The target was an NAD-dependent DNA ligase from Actinomycetes, possibly a single domain of it: MTEPGGSHSKADAVTEAGEGGGALPLAGMSVVVTGAMSGPLEALTRNEMNELIERAGGKSSSSVSARTSLLVAGEKAGSKRAKAEALGVRIITSEEFATLVGDVR

The starting binder was a nanobody, numbered here sequentially along its chain: DVQLQASGGGSVQAGGSLRLSCVASQNVSSMELLGWYRQVPGSQRERVALIIGDIPLYAGSVEGRFTISRDNAKNSIYLQMNNLKPEDSAVYYCRAYLGQIYWGQGTQVTVSS

The predicted pose of the binder on its target:
């Protein structure tokens, strides 16, 4: 199993991203979802949010670590929010996440 | 403001197919989240299918049977429903998000065994 090494682009993981048109919105990111989703994504279950992360090019995880790129925190986010704050992990809302994933650049 | 007009509902026997259409008053290519929801009396509205950017997501109960799509030139989204079951009977609503959530009028789908 190979993952991109954090360099730009396409070289290390034999990813040929230049052919697919742009990188997927969450490419190279490890993402954790916690709490109850609200707003535009409130209808999605935790499993559906995780599927969305994977389809958007990210890697979903159930726990926050120093390697986590992004915590999507809904209501009542609890200990995972506190851990993300302590580790300096970027925390966004479900609305911000929907914008991030829907923005095709 | 966005107005959404859903159509295509009706009655069909189990195993049949229907195609729902939803026409938007604004360009659907500028809308962030497009989807279909359904509701049976006494229950909350549930997600059937959603498109975020180019990524479709389906409820597990319809995956493999329903397909969401959009046609930006016709300002429309569609739900192709195949192999329909009596439990698919519901009022179906289209939804869009452009800064806030907009709902279409419902269209009734009734599947008889």
């Amino acid at each position: 199993m190979t993952e991109p090494g954090g360099s730009h682009s396409k070289a290390d993981a034999v990813t040929e991203a230049g052919e697919g048109g742009g990188a997927l919105p969450l490419a190279g990111m490890s993402v954790v979802v916690t709490g109850a989703m609200s707003g535009p994504l409130e209808a999605l279950t935790r499993n559906e949010m995780n599927e969305l992360i994977e389809r958007a090019g990210g890697k979903s995880s159930s726990s926050v670590s120093a390697r986590t790129s992004l915590l999507v925190a809904g209501e009542k986010a609890g200990s995972k929010r506190a851990k993300a704050e302590a580790l300096g992990v970027r925390i966004i809302t479900s609305e911000e996440f929907a914008t991030l994933v829907g923005d095709v650049r | 403001d966005v107005q959404l007009q859903a159509s295509g509902g009706g009655s069909v026997q189990a195993g049949g197919s229907l195609r729902l259409s939803c026409v938007a008053s604004q360009n659907v290519s500028s809308m962030e989240l497009l989807g279909w929801y359904r509701q049976v009396p006494g229950s909350q509205r549930e997600r059937v299918a959603l498109i975020i950017g180019d990524i479709p997501l389906y409820a597990g109960s319809v995956e493999g049977r329903f397909t969401i799509s959009r046609d930006n030139a016709k300002n429309s989204i569609y739900l192709q429903m195949n192999n329909l079951k009596p439990e698919d009977s519901a009022v179906y609503y289209c939804r869009a998000y452009l800064g806030q959530i907009y709902w279409g009028q419902g269209t009734q789908v009734t599947v008889s065994s």

All structures and effects on binding below are a model's predictions, not measurements.

## Variant 1: Leu57Tyr and Ala59Val

Here is what Leu57Tyr and Ala59Val did to the starting binder: they lowered its predicted affinity. In the binder's CDR2 loop, Leu57 had rested against target Leu44, Glu51 and Leu52, while Ala59 only grazed Glu48. The variant could not be placed with confidence. Both edits added bulk, but their effects could not be separated.

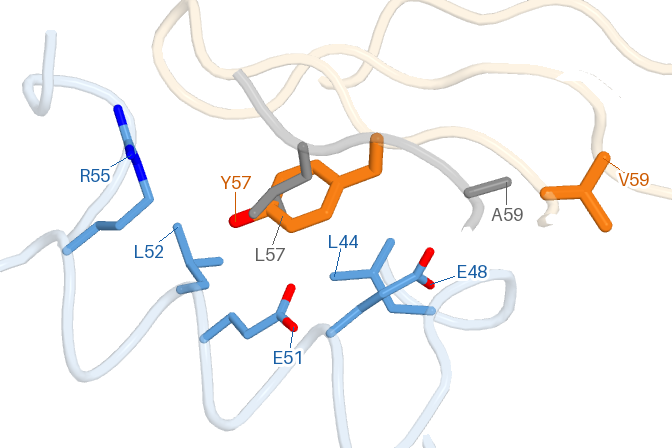
Leu57Tyr and Ala59Val near target Leu44, Glu48, Glu51 and Leu52, with old side chains gray, new ones orange and target residues blue. Dashes in these pictures mark polar contacts in a single prediction; the text counts only contacts that most of the models share.

## Variant 2: Leu57Trp

According to the model, Leu57Trp likely diminished binding. Leucine's packing against target Leu44, Glu51 and Leu52 gave way to an uncertain pose. Tryptophan is also hydrophobic, so its size and rigid shape were the more plausible problem.

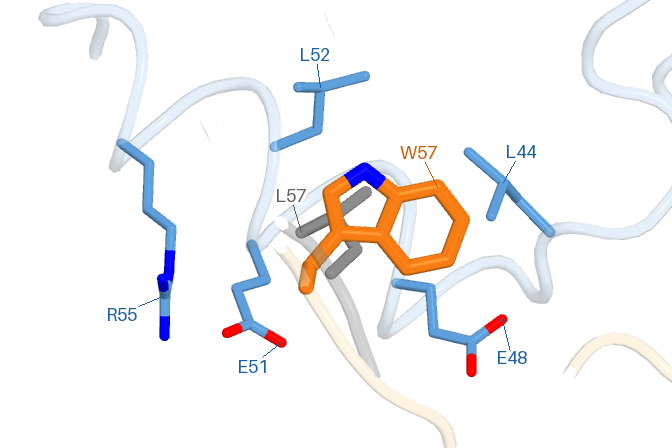
Leu57Trp, laid onto the earlier pose, with target Leu44, Glu51 and Leu52.

## Variant 3: Leu33Tyr and Pro56Asp

Introduced into the starting design, Leu33Tyr and Pro56Asp produced little net change in predicted binding, and neither was kept. Leu33 in CDR1 had touched target Pro40 and Leu41, and Pro56 in CDR2 had brushed Arg55. Aspartate could in principle pair with that arginine, but the pose was too uncertain to tell.

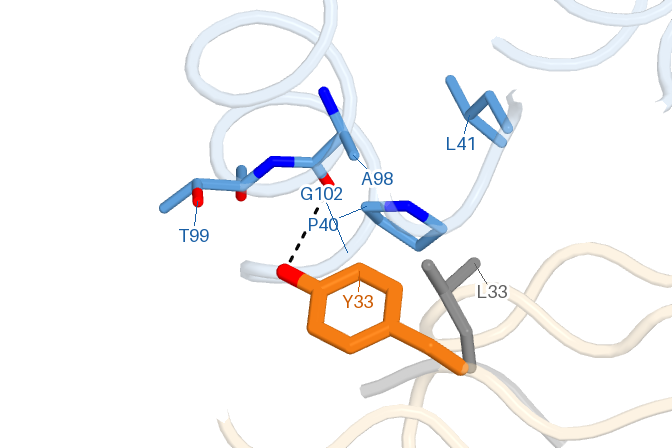
Leu33Tyr with target Pro40, Leu41 and Ala98.

## Variant 4: Ile55Leu

The binder was modified through Ile55Leu, and its computed affinity fell. Ile55 in CDR2 had lain against Leu52, Arg55 and Ala56 on a target helix, whereas the leucine variant had no reliable pose. These side chains differ only in where they branch, which suggested that exact shape mattered.

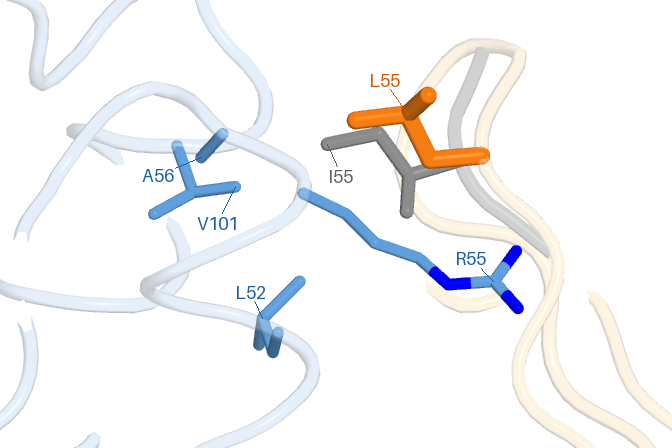
Ile55Leu, laid onto the earlier pose, with target Leu52, Arg55 and Ala56.

## Variant 5: Gly53Ala

When Gly53Ala was introduced, predicted binding declined. Gly53 in CDR2 had only skimmed target Gly102 and Val104, yet adding a methyl group left the pose in doubt. Glycine may have been needed for its small size or for backbone angles that other residues resist.

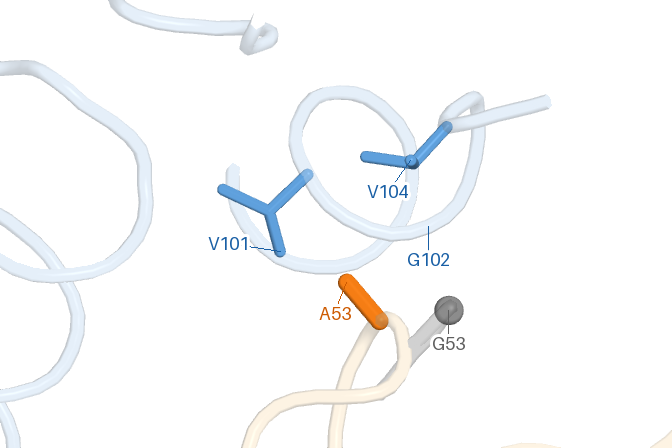
Gly53Ala with target Val101, Gly102 and Val104.

## Variant 6: Leu57Asn

Leu57Asn had this effect on the binder: it lowered the modelled affinity, and no trustworthy pose emerged. Asparagine is close to leucine in size, but its polar amide is a poor partner for target Leu44 and Leu52. With the aromatic replacements, this suggested that position 57 needed both nonpolar character and moderate size.

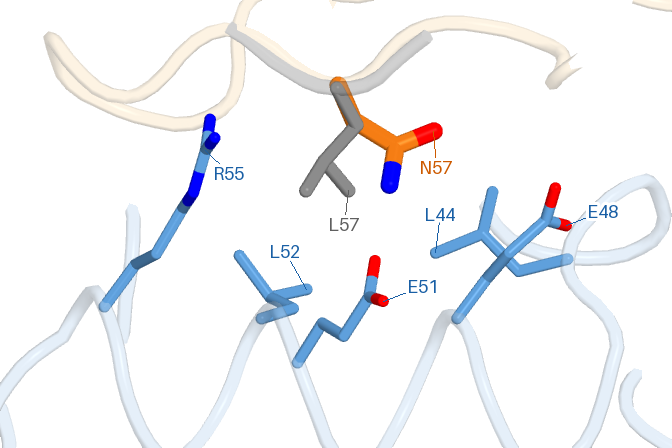
Leu57Asn with target Leu44, Glu51 and Leu52.

## Variant 7: Tyr97Arg

Going by the model, Tyr97Arg likely weakened binding. Tyr97 in CDR3 had packed against Pro40 in a target loop, and with arginine the binder's placement became uncertain. Aromatic rings stack well on proline, and a flexible, charged side chain was probably a poor substitute.

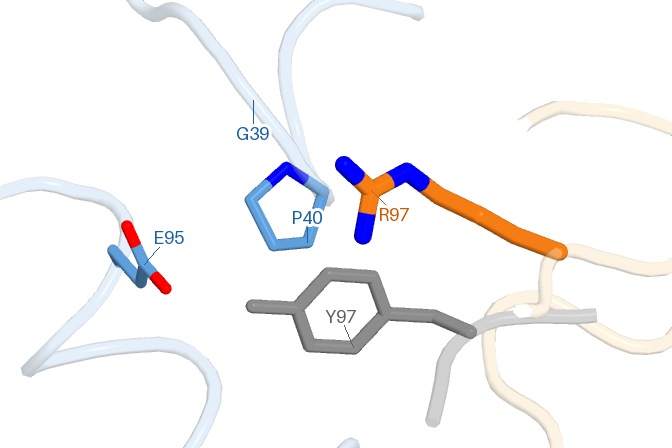
Tyr97Arg with target Gly39, Pro40 and Glu95.

## Variant 8: Arg95Ile

Made in the starting design, Arg95Ile produced a gain in predicted binding and gave a new best design so far. Arg95 in CDR3 had barely reached target Pro40, and Ile95 made no consistent target contact. However, the pose shifted, and binder Glu32 came to rest against target Thr99. The benefit therefore seemed indirect, perhaps because removing a long, charged side chain let the binder settle differently.

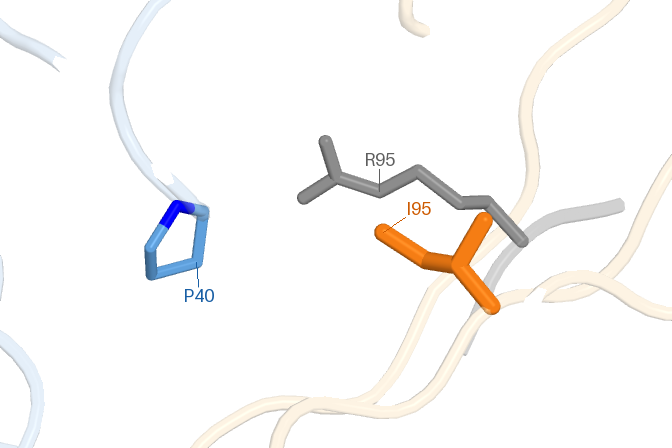
Arg95Ile with target Pro40.

## Variant 9: Leu33Val

With Ile95 in place, the binder was altered through Leu33Val, and its predicted affinity rose sharply. This edit was carried forward too. Leucine and valine both packed against target Pro40, so the contacts did not explain the gain. The shorter, branched side chain may have fitted the shifted pose better, although the earlier neutral variant containing Tyr33 argued against a simple rule about size.

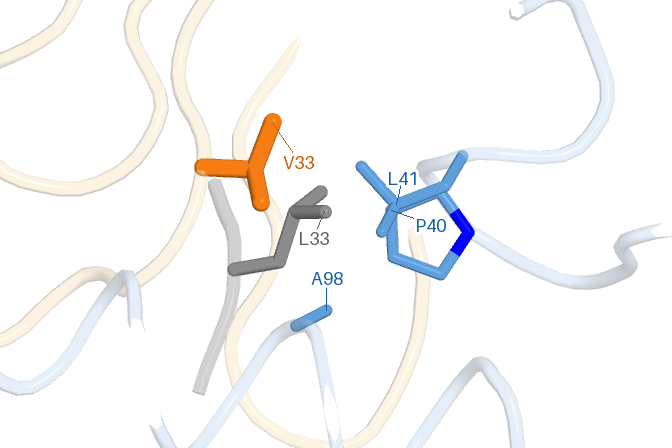
Leu33Val with target Pro40, Leu41 and Ala98.

## Variant 10: Ile52Phe

When Ile52Phe was introduced into the best design so far, modelled binding declined steeply. In CDR2, Phe52 touched the same hydrophobic target residues as Ile52: Leu41, Leu52 and Val101. The surroundings changed, however. Binder Ile55 left target Leu52 and met Pro25, binder Glu32 lost Gly102, and binder Glu63 approached the like-charged target Glu51. Binder Tyr37 gained contact with Ala43, but the larger ring appeared to have pushed the interface out of register.

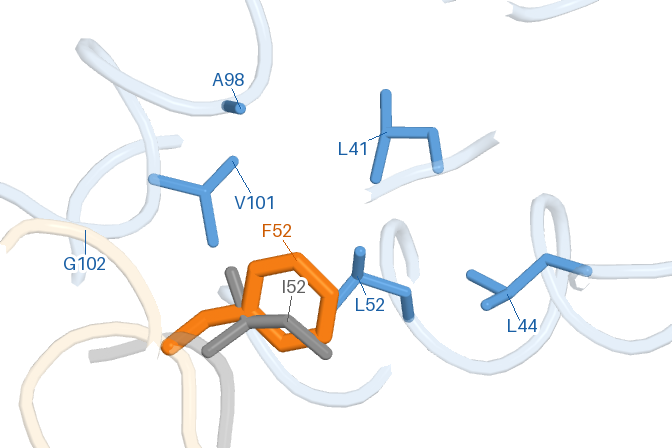
Ile52Phe with target Leu41, Leu52 and Val101.

## Variant 11: Ile52Tyr and Tyr97Asn

Here is what Ile52Tyr and Tyr97Asn did together: they greatly lowered predicted affinity and left no dependable pose. Ile52 had sat against target Leu41, Leu52 and Val101, and Tyr97 against Pro40. One edit put a ring at position 52 again and the other removed the ring at 97, so either or both could have been responsible.

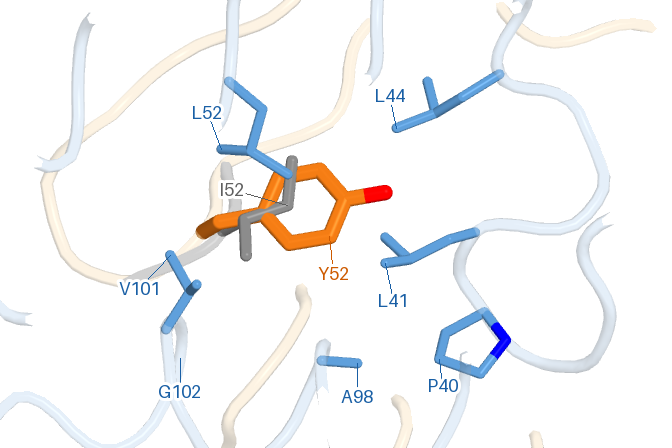
Ile52Tyr, laid onto the earlier pose, with target Leu41, Leu52 and Val101.

## Variant 12: Gly53Pro

By the model's account, Gly53Pro likely diminished binding severely. Glycine had lightly touched target Val101, Gly102 and Val104, while the proline variant could not be positioned reliably. Proline adds bulk and restricts the backbone, so it fitted both explanations offered for alanine.

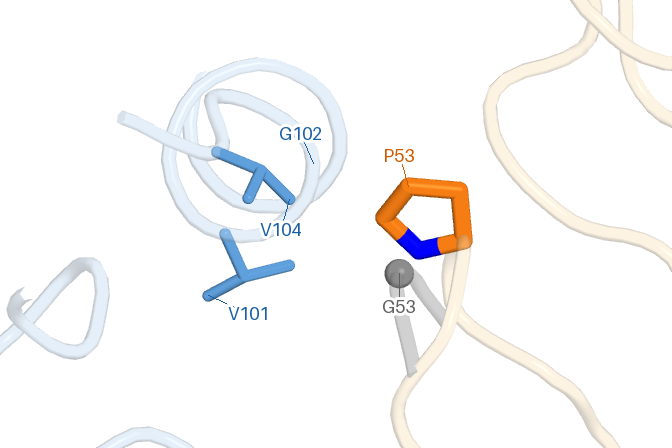
Gly53Pro with target Val101, Gly102 and Val104.

## Variant 13: Asp54Arg and Pro56Ser

Introduced into the best design so far, Asp54Arg and Pro56Ser produced a gain in computed binding, and both were kept. Asp54 in CDR2 had hardly touched target Val104, whereas Arg54 packed against both Val14 and Val104, as arginine's long hydrocarbon stem allows. Ser56 retained the backbone hydrogen bond that Pro56 made to target Arg55. The visible change was at position 54, but neither edit was tested alone.

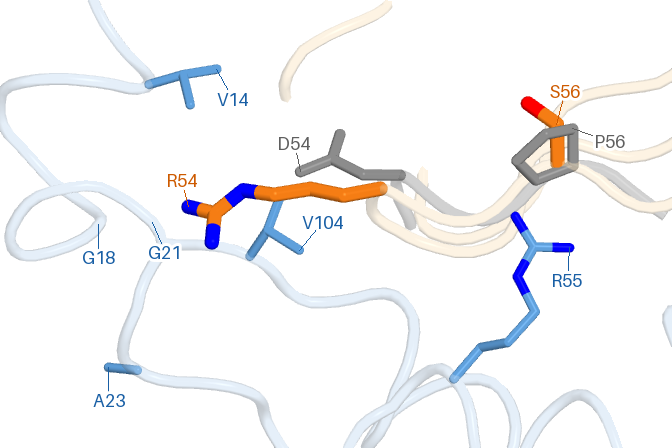
Asp54Arg and Pro56Ser with target Val14, Arg55 and Val104.

## Variant 14: Tyr58Leu and Tyr97Arg

The binder was next modified through Tyr58Leu and Tyr97Arg, and its predicted affinity fell a long way, with no convincing pose. Tyr58 in CDR2 had only grazed target Glu48, while Tyr97 had rested on Pro40. Tyr97Arg had already fared worse alone, making it a likely contributor, though Tyr58Leu may have added to the loss.

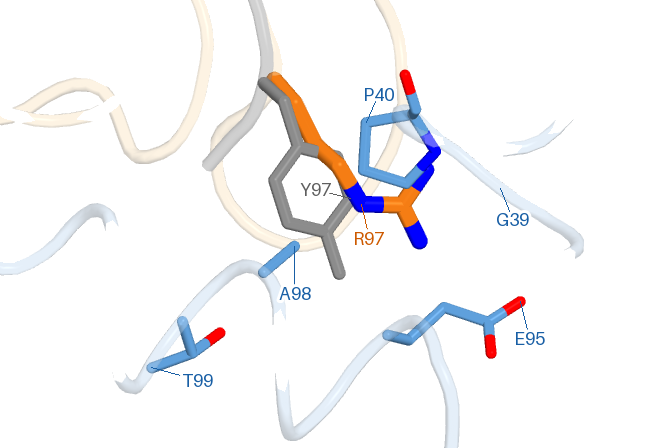
Tyr97Arg, laid onto the earlier pose, with target Gly39, Pro40 and Glu95.

## Variant 15: Arg54Leu and Ile55Tyr

When Arg54Leu and Ile55Tyr were introduced, predicted binding declined markedly. Leu54 kept target Val104 but no longer reached Val14. Tyr55 retained isoleucine's contacts with target Leu52, Arg55 and Ala56, and added a hydrogen bond to the Arg55 backbone. Meanwhile, binder Ile52 lost target Val101 and binder Leu57 lost Glu51. The new bond apparently could not make up for the lost packing, though the loss could not be assigned to one edit.

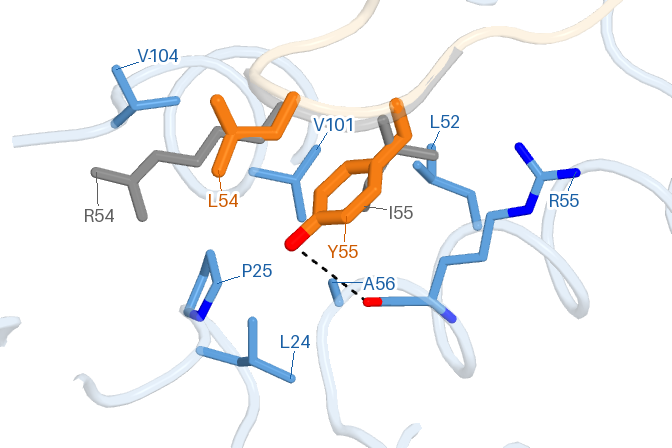
Arg54Leu and Ile55Tyr with target Leu52, Arg55, Ala56 and Val104.

## Variant 16: Glu32Ser

Glu32Ser had this effect: it left predicted affinity about the same, and it was not adopted. Glu32 in CDR1 had hydrogen-bonded to target Thr99 and packed against Thr99, Gly102 and Asp103, while Ser32 touched only Gly102. Glutamate had also placed its negative charge near Asp103, so relief of that repulsion may have offset the lost contacts.

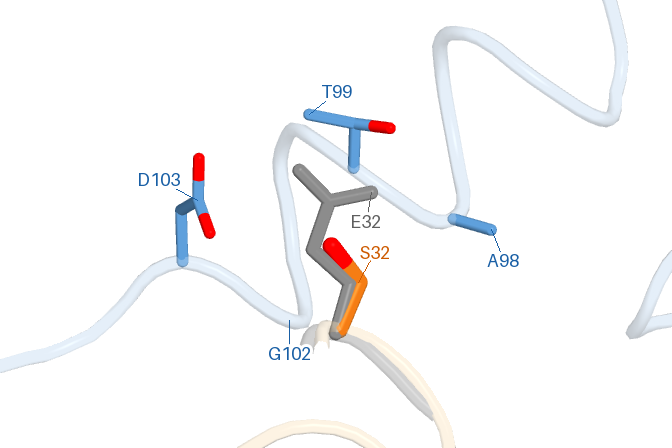
Glu32Ser, with the old binder laid onto the new pose, beside target Thr99, Gly102 and Asp103.

## Variant 17: Gly53Arg

The model indicated that Gly53Arg likely reduced binding greatly. Glycine's light contact with target Val101, Gly102 and Val104 again gave way to an unresolved pose. Small, rigid and long charged replacements had all fared worse, pointing to a need for glycine itself.

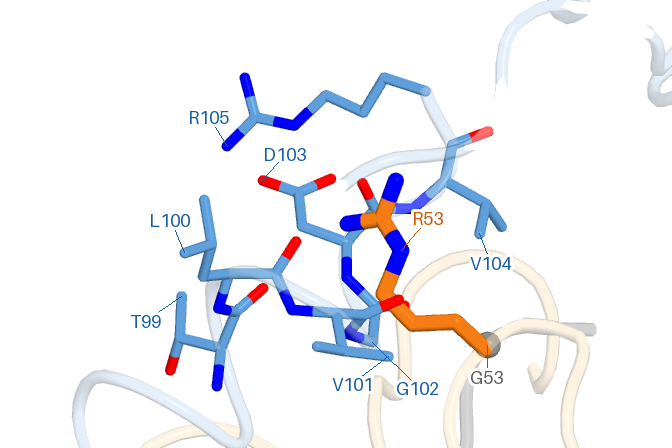
Gly53Arg, laid onto the earlier pose, with target Val101, Gly102 and Val104.

## What the predictions favor

The best design overall carried Leu33Val, Asp54Arg, Pro56Ser and Arg95Ile. It had a confidently modelled interface and was predicted to bind far better than the starting nanobody.

Its sequence was: DVQLQASGGGSVQAGGSLRLSCVASQNVSSMEVLGWYRQVPGSQRERVALIIGRISLYAGSVEGRFTISRDNAKNSIYLQMNNLKPEDSAVYYCIAYLGQIYWGQGTQVTVSS

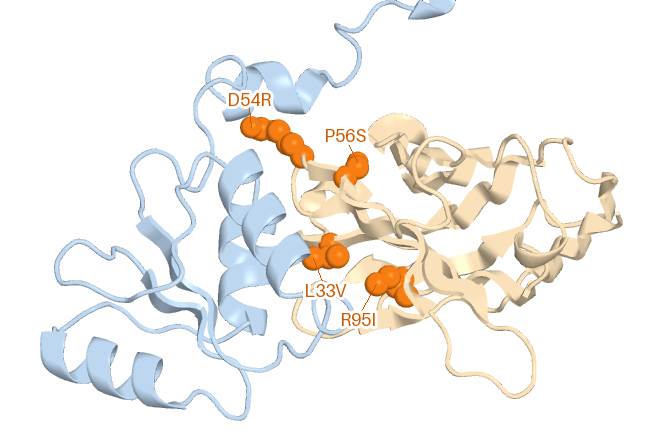
The final complex, with the target pale blue, the binder pale orange and the side chains that differ from the start as orange spheres.

The predictions favored a CDR2 with medium-sized aliphatic side chains: Ile52 against target Leu41, Leu52 and Val101, Ile55 against Leu52, Arg55 and Ala56, and Leu57 against Leu44 and Glu51. They also favored glycine at binder position 53 and, as a pair, Arg54 reaching target Val14 and Val104 with Ser56 keeping the backbone hydrogen bond to Arg55.

Target Pro40 was best met by the binder's compact Val33 and aromatic Tyr97, joined by Ile101, while isoleucine in place of Arg95 seemed to help indirectly. Binder position 32 accepted glutamate or serine. Framework Arg47 formed a salt bridge with target Glu48 in both the starting and final designs, but was never varied.

The predictions argued against aromatic rings at binder positions 52, 55 and 57, although Tyr55 was tried only alongside another edit. They also disfavored leucine at 55, asparagine at 57, replacing Gly53, and trading the Tyr97 ring for a charged or polar side chain. Above all, they favored a close nonpolar fit over added bulk at the center of the interface.